# Side-chain edits in a minibinder against a bacterial globin

Target, a bacterial globin: MTDKNAQLIHEITYSFYEVATKDFLIGYQFRKIQEFKSSDPLSPPIEAFKNHLPRIEKFWRVQLIGERLTKEDQRFDLINIHKSLNPNKGEVLRWVKLFNETLDQYEDDSNRDFIKLWRKKVSEFEKRFLTFLF

Starting binder: MKGFTREEKIYLAFLLLYLYFAAEASGGELTEDAKEQALLLLMLIYGTDDEEEARRVFEKMLREWEARQ

A model of the two together, with the target as the first chain:
């Protein structure tokens, strides 16, 4: 059922951001786009990404379960993301590692084929990202 | 990649992931529906509601996709 997979996409996306925003190696890149200052600048709460995370979640729902986009999906607050992102090659590899570890944490007998599809998409993204930027 | 900023290359990486699989599902060619969905995806990734700017960038990206086929 797509509701189960949509819920899994939500959980994995948010779980990944809990790890990534605090990661020693790549967390600083994610923290550039926090929407407010937190009391602990190296450990922002997930709410500091509340307008960004739904976009990432929708991206994965489009890629993994075929959801369609509408013009309503474009009504998020503008975030100047392009000023923030400047990953080096090692940071991309770290991102992929952490994402795959998050997938590992959620994989079970009931979702194995879906997680396998997701790993394939992450692998294809890594390939294209490295090709275009490095 | 001539004519692309670094940010545009990042967005292109996400967009080409979508375009590649959409074309594969349609026998190697993009449908007009897939192109419209790809434009909306670009706007989602970029985080913009400025459709005219997004379409201008998208057309540049689509030409790059076509050149790579």
């Amino acid at each position: 059922m797509t509701d189960k997979n949509a819920q899994l996409i939500h959980e994995i996306t948010y779980s990944f951001y809990e790890v990534a925003t605090k990661d020693f190696l790549i967390g600083y890149q994610f923290r550039k786009i926090q929407e407010f200052k937190s009391s602990d600048p190296l450990s922002p709460p997930i709410e500091a990404f509340k307008n960004h995370l739904p976009r990432i979640e929708k991206f994965w729902r489009v890629q993994l379960i075929g959801e369609r986009l509408t013009k309503e999906d474009q009504r998020f607050d503008l975030i100047n993301i392009h000023k923030s992102l400047n990953p080096n090659k090692g940071e991309v590899l770290r991102w992929v590692k952490l994402f795959n570890e998050t997938l590992d944490q959620y994989e079970d007998d009931s979702n194995r084929d879906f997680i396998k599809l997701w790993r394939k998409k992450v692998s294809e993204f890594e390939k294209r990202f490295l090709t275009f930027l490095f | 990649m001539k004519g692309f900023t670094r940010e545009e290359k990042i967005y292109l990486a996400f967009l080409l992931l979508y375009l590649y699989f959409a074309a594969e599902a349609s026998g190697g060619e993009l449908t007009e529906d897939a192109k419209e969905q790809a434009l909306l995806l670009l706007m989602l990734i970029y985080g913009t509601d400025d459709e005219e700017e997004a379409r201008r960038v998208f057309e540049k990206m689509l030409r790059e996709w076509e050149a790579r086929q």

All structures and binding outcomes here came from prediction, and none was measured.

## Mutant 1: L17V

L17V shortened a residue of binder helix 1 that lay against target Gln63 and Glu124. Predicted affinity for this mutant went up relative to the start. Val17 kept Glu124 and exchanged Gln63 for target Phe125, suggesting that a compact hydrophobic group fitted better beside that ring. This mutant became the baseline.

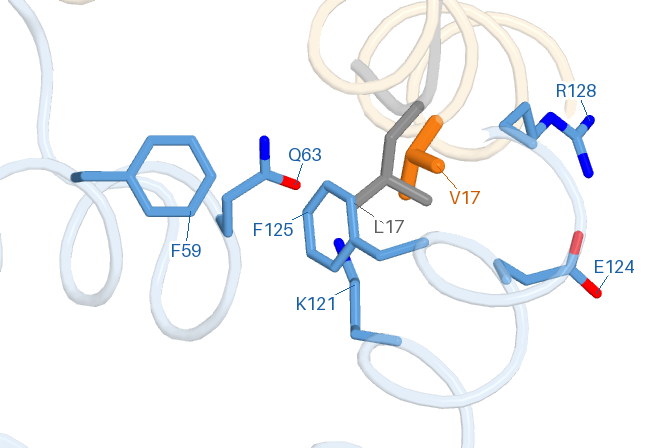
L17V near target Gln63, Glu124 and Phe125, with the old side chain gray, the new one orange and target residues blue. Each close-up shows one of several predicted models, with close polar atoms joined by dashes; the text follows the consensus of the predictions, so the two can differ.

## Mutant 2: I10S

I10S put a small polar residue in helix 1, where isoleucine had touched target His82, Phe129 and Leu133. By prediction, it probably made no difference to binding. Ser10 only grazed Phe129 and Leu133, so the isoleucine's packing seemed dispensable. The baseline was kept.

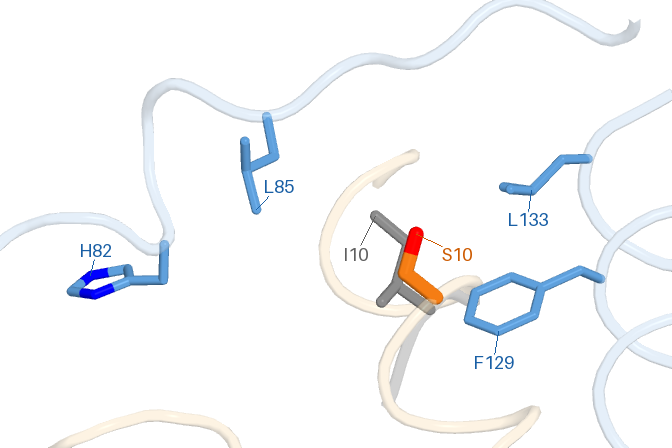
I10S beside target His82, Phe129 and Leu133.

## Mutant 3: I45H

I45H changed a helix 2 residue that rested on target Phe59 and hydrogen-bonded through its backbone to target Arg55. Following the edit, predicted binding was reduced. His45 found no lasting contact, perhaps because its polar ring suited Phe59 less than an aliphatic chain did. Ile45 stayed.

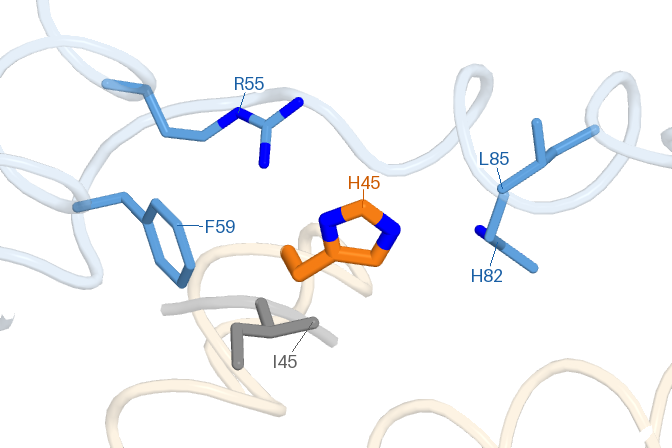
I45H with target Arg55, Phe59 and His82.

## Mutant 4: F14L and Y20D

Both edits fell in helix 1, where Phe14 touched target Phe59, Phe125 and Phe129, and Tyr20 brushed target Arg128. After F14L and Y20D, computed affinity was far higher. Leu14 kept the same aromatic partners, while Asp20 formed a salt bridge with Arg128. Charge pairing or an easier fit among the rings could explain the gain, but neither edit was tried alone. Both entered the baseline.

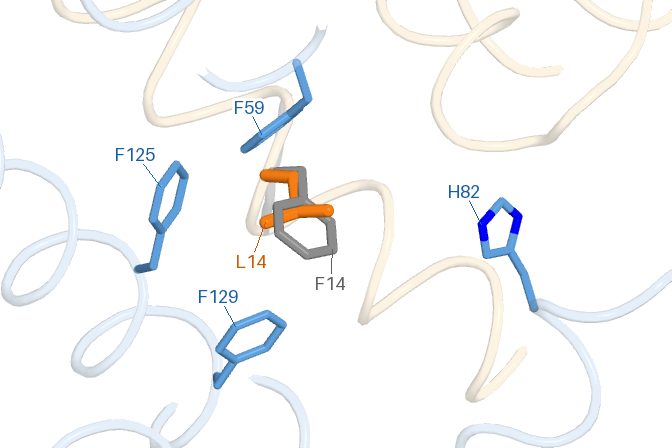
F14L among target Phe59, Phe125 and Phe129.

## Mutant 5: V17L

V17L returned leucine to the helix 1 site touching target Glu124 and Phe125. Given this edit, binding was expected to diminish. Leu17 also reached target Arg128, but binder Tyr18 lost target Gln63, and binder Phe21 lost target Lys120 and Lys121. The longer chain may have displaced its neighbours, and Val17 was retained.

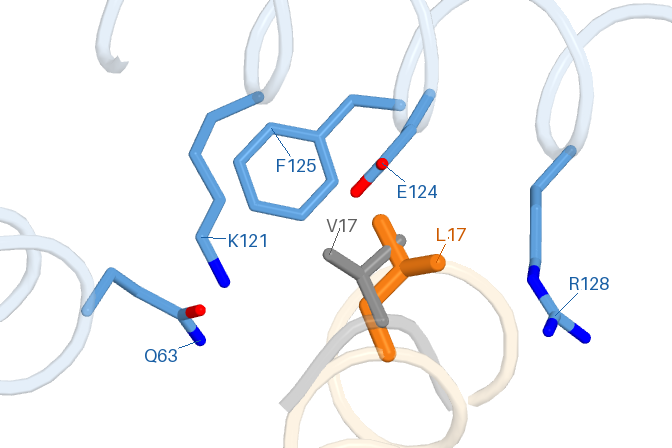
V17L beside target Glu124, Phe125 and Arg128.

## Mutant 6: L16I and Q37M

L16I altered a helix 1 contact with target Phe132. Q37M replaced a helix 2 residue that touched target Arg68 and hydrogen-bonded to the backbone of target Leu69. Predicted affinity stayed about the same. Ile16 added target Arg128, and Met37 traded the hydrogen bond for packing against Leu69. Gains and losses may have cancelled, and neither edit was kept.

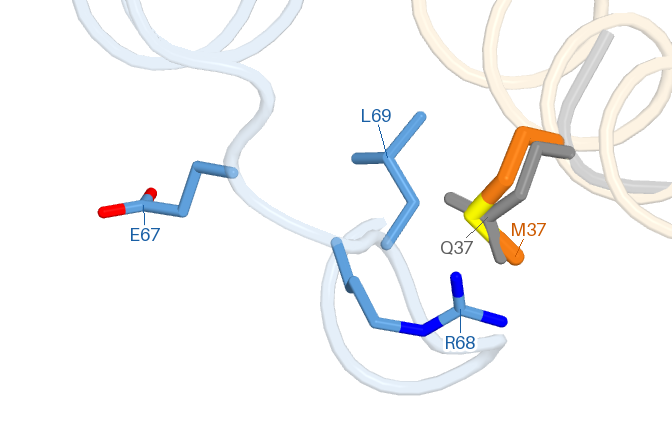
Q37M beside target Glu67, Arg68 and Leu69.

## Mutant 7: L40Y and M43R

In helix 2, Leu40 touched target Leu69 and Thr70, and its backbone bonded to target Gln74, which binder Met43 also contacted. Following L40Y and M43R, modelled binding was reduced. Tyr40 added target Lys71 and Arg43 hydrogen-bonded to Gln74, but binder Leu44 lost its backbone bond to Gln74 and its packing against target Arg55. The larger residues possibly crowded this target loop. The baseline stood.

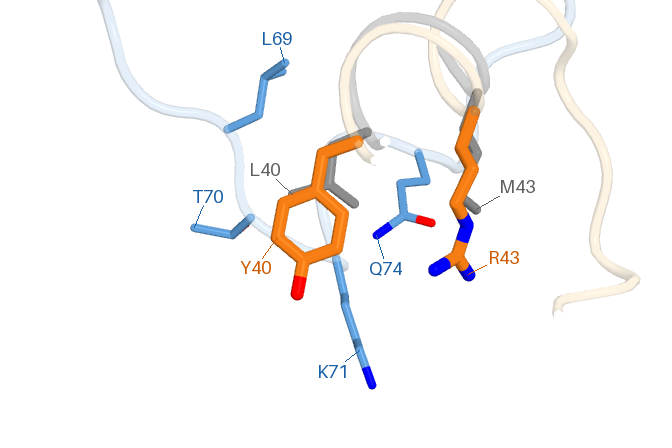
L40Y and M43R along target Leu69, Thr70, Lys71 and Gln74.

## Mutant 8: M43N

M43N placed a short amide where helix 2 met target Gln74. It probably left binding unchanged, according to the prediction. Asn43 touched target Arg75 instead, and backbone hydrogen bonds from binder Leu40 to Gln74 and binder Leu44 to target Arg55 disappeared. Neither those bonds nor methionine appeared essential, though the baseline kept Met43.

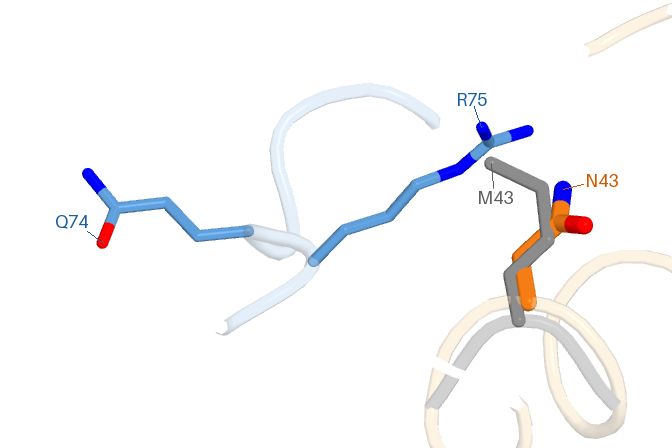
M43N near target Gln74 and Arg75.

## Mutant 9: E51Q and R68P

In binder helix 3, Glu51 formed a salt bridge with target Lys71, and binder Arg68 leaned on target Phe132. After E51Q and R68P, predicted affinity was far lower. Gln51 scarcely reached Lys71, and Pro68 held no stable contact. Lost charge pairing, lost packing or proline's tendency to break helices could each have contributed. Both edits were dropped.

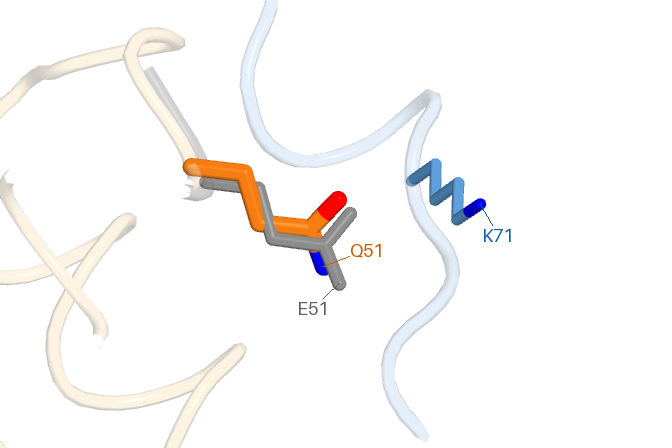
E51Q opposite target Lys71.

## Mutant 10: M1Y

M1Y changed the binder's first residue, which touched target Phe132 from a loop. Given this edit, much weaker binding was expected. Tyr1 kept Phe132 and added target Thr131, while binder Arg68 came close to target Arg128. Repulsion between the arginines was possible, but the contacts did not clearly explain so large a loss. Met1 remained.

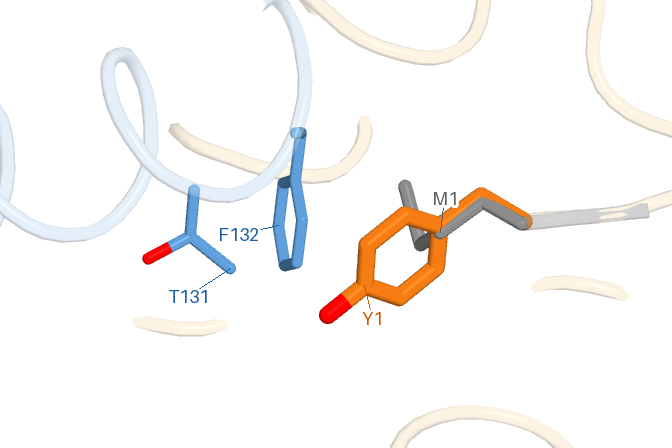
M1Y beside target Thr131 and Phe132.

## Mutant 11: L12V and V17Y

In helix 1, L12V shortened a residue touching target Phe132, and V17Y enlarged one touching target Glu124 and Phe125. Predicted affinity went down sharply. Val12 still met Phe132, and Tyr17 hydrogen-bonded to target Lys121 and Glu124. However, binder Lys9 lost Phe132, and binder Tyr18 lost target Val62 and Gln63. Crowding at position 17 would fit the leucine results, although L12V may have contributed. The baseline was unchanged.

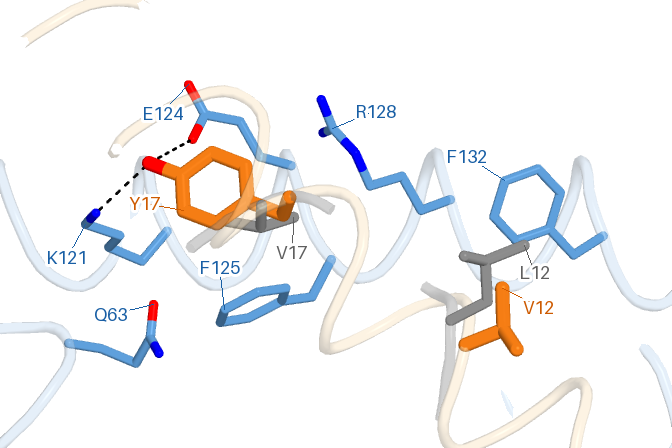
V17Y and L12V with target Lys121, Glu124, Phe125 and Phe132.

## Mutant 12: Q37Y and T48S

Q37Y replaced the helix 2 partner of target Arg68 and Leu69, and T48S trimmed a binder loop residue that skimmed target Gln74. The pair probably impaired binding severely, as modelled. No reliable bound arrangement emerged, so a clash between tyrosine and the target loop remained conjecture. Neither edit was adopted.

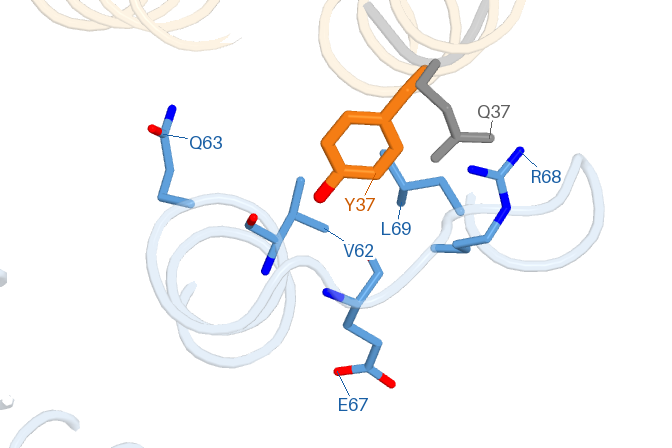
Q37Y laid onto the baseline pose, near target Val62, Arg68 and Leu69.

## Mutant 13: L40Q

L40Q introduced a polar side chain where helix 2 lay against target Leu69 and Thr70. Following the edit, computed binding was reduced. Gln40 gained a hydrogen bond to target Gln74 but lost Thr70, and binder Phe21 left target Lys120 and Lys121. The new bond apparently could not replace nonpolar packing. Leu40 stayed.

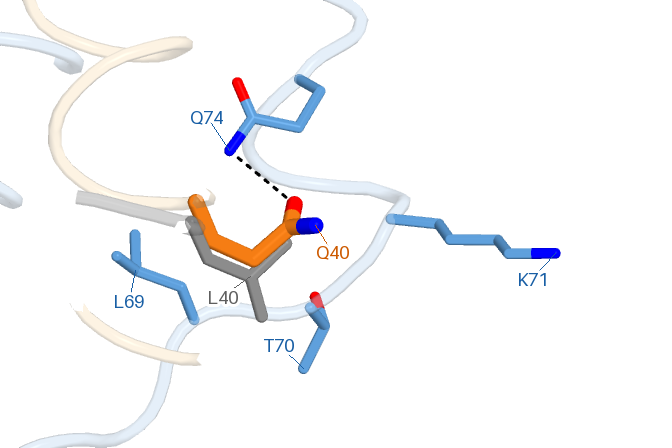
L40Q near target Leu69, Thr70 and Gln74.

## Mutant 14: R6F

R6F removed a helix 1 arginine that hydrogen-bonded to target Asn86 and the backbones of target Pro87 and Leu133. After the edit, predicted affinity was much lower. The binder shifted, with Phe6 against target residues including Ile26, Phe30 and Trp95, while binder Met1 and Lys9 lost target Phe132. Arginine's hydrogen bonds, which phenylalanine cannot make, likely held the helix in place. Arg6 was kept.

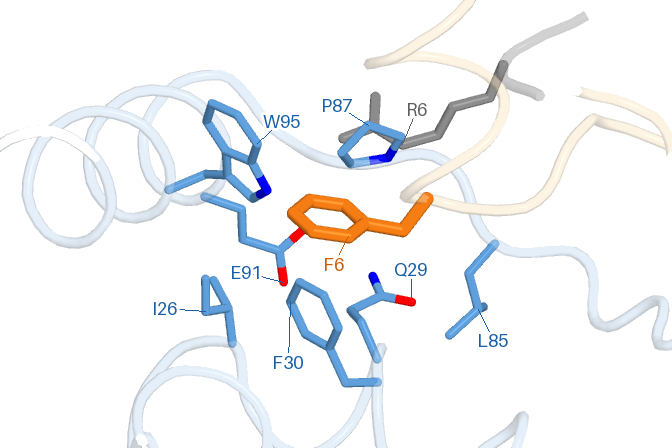
R6F near target Ile26, Phe30, Pro87 and Trp95, with the old binder laid onto the new pose.

## Mutant 15: A13R

A13R put a long, charged chain where helix 1 nestled against target Arg128, Phe129 and Phe132. Given this edit, binding was expected to be greatly diminished. The binder could not be placed with confidence. Arginine plausibly lacked room and was repelled by Arg128. Ala13 remained.

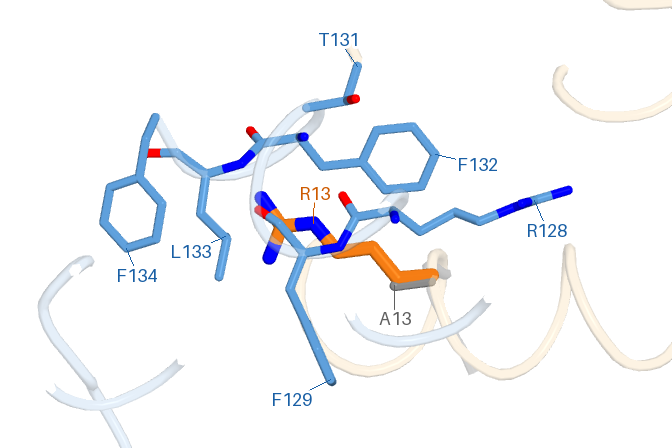
A13R laid onto the baseline pose, among target Arg128, Phe129 and Phe132.

## Mutant 16: F21A

F21A removed a helix 1 ring that lay against target Lys120 and Lys121. Predicted affinity went up. Ala21 made only glancing contact with Lys121, while binder Leu16 gained target Arg128 and binder Arg68 drew near that same positive residue. The contacts offered no clear explanation, though less bulk may have let the helix settle. F21A joined the baseline.

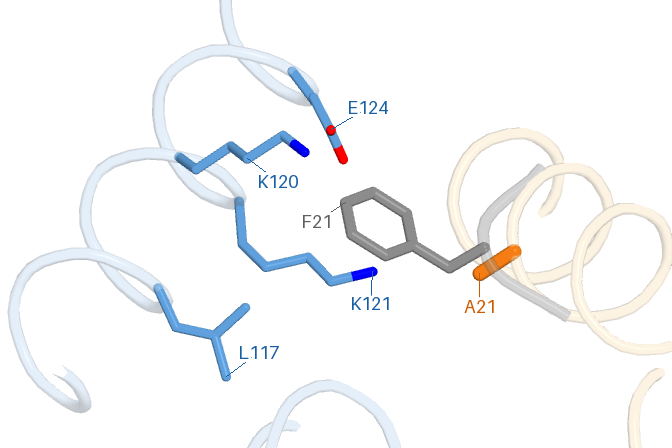
F21A beside target Lys120, Lys121 and Glu124.

## Mutant 17: L16D and Y46M

L16D changed a helix 1 residue touching target Arg128 and Phe132, and Y46M changed a helix 2 residue that brushed target Arg55 and Ile81. Together they probably improved binding, by prediction. Asp16 kept both partners and formed a salt bridge with Arg128, which was no longer close to binder Arg68. Met46 only grazed target Arg55 and His82. The salt bridge offered a plausible reason, but the edits were not separated. Both were carried forward.

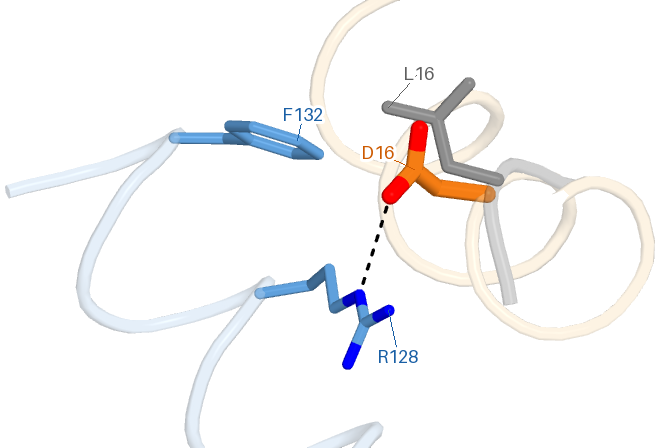
L16D beside target Arg128 and Phe132.

## F14L, L16D, L17V, Y20D, F21A and Y46M together

Mutant 17 was the best design overall, with a confidently modelled interface and predicted binding far better than that of the start.

Final binder: MKGFTREEKIYLALLDVYLDAAAEASGGELTEDAKEQALLLLMLIMGTDDEEEARRVFEKMLREWEARQ

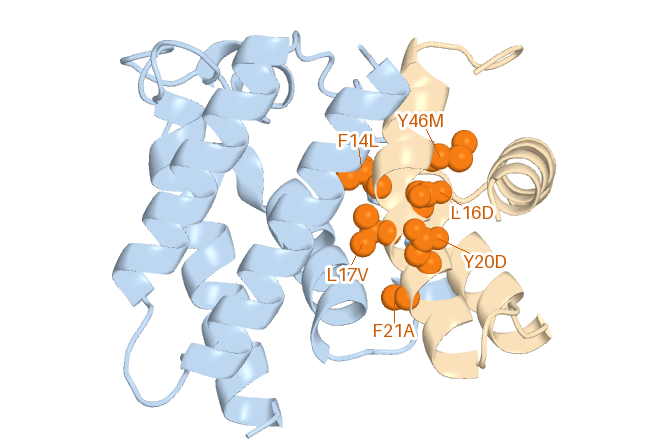
The final complex, with the target pale blue, the binder pale orange and side chains that differ from the start as orange spheres.

## What the predictions favored

Binder helix 1 covered a hydrophobic surface formed by target Phe59, Phe125, Phe129 and Phe132. Here the predictions favored modest nonpolar side chains, namely Ala13, Leu14 and Val17, with Ala21 at the edge. Acidic Asp16 and Asp20 complemented target Arg128, although they, like Leu14, were assessed only in paired edits. Near the binder's N-terminus, Met1 and the hydrogen-bonding Arg6 were preferred to aromatic replacements.

In helix 2, the predictions favored aliphatic Leu40 against target Leu69 and Thr70, and Ile45 against target Phe59. Binder Leu41 and Leu44 also touched Phe59 but were never varied. Binder positions 10 and 43 tolerated smaller polar residues.

The predictions argued against extra bulk at binder positions 13, 17 and 21, and against polar replacements at 40 and 45. They also disfavored Q37Y with T48S, and the joint loss of helix 3's contacts with target Lys71 and Phe132.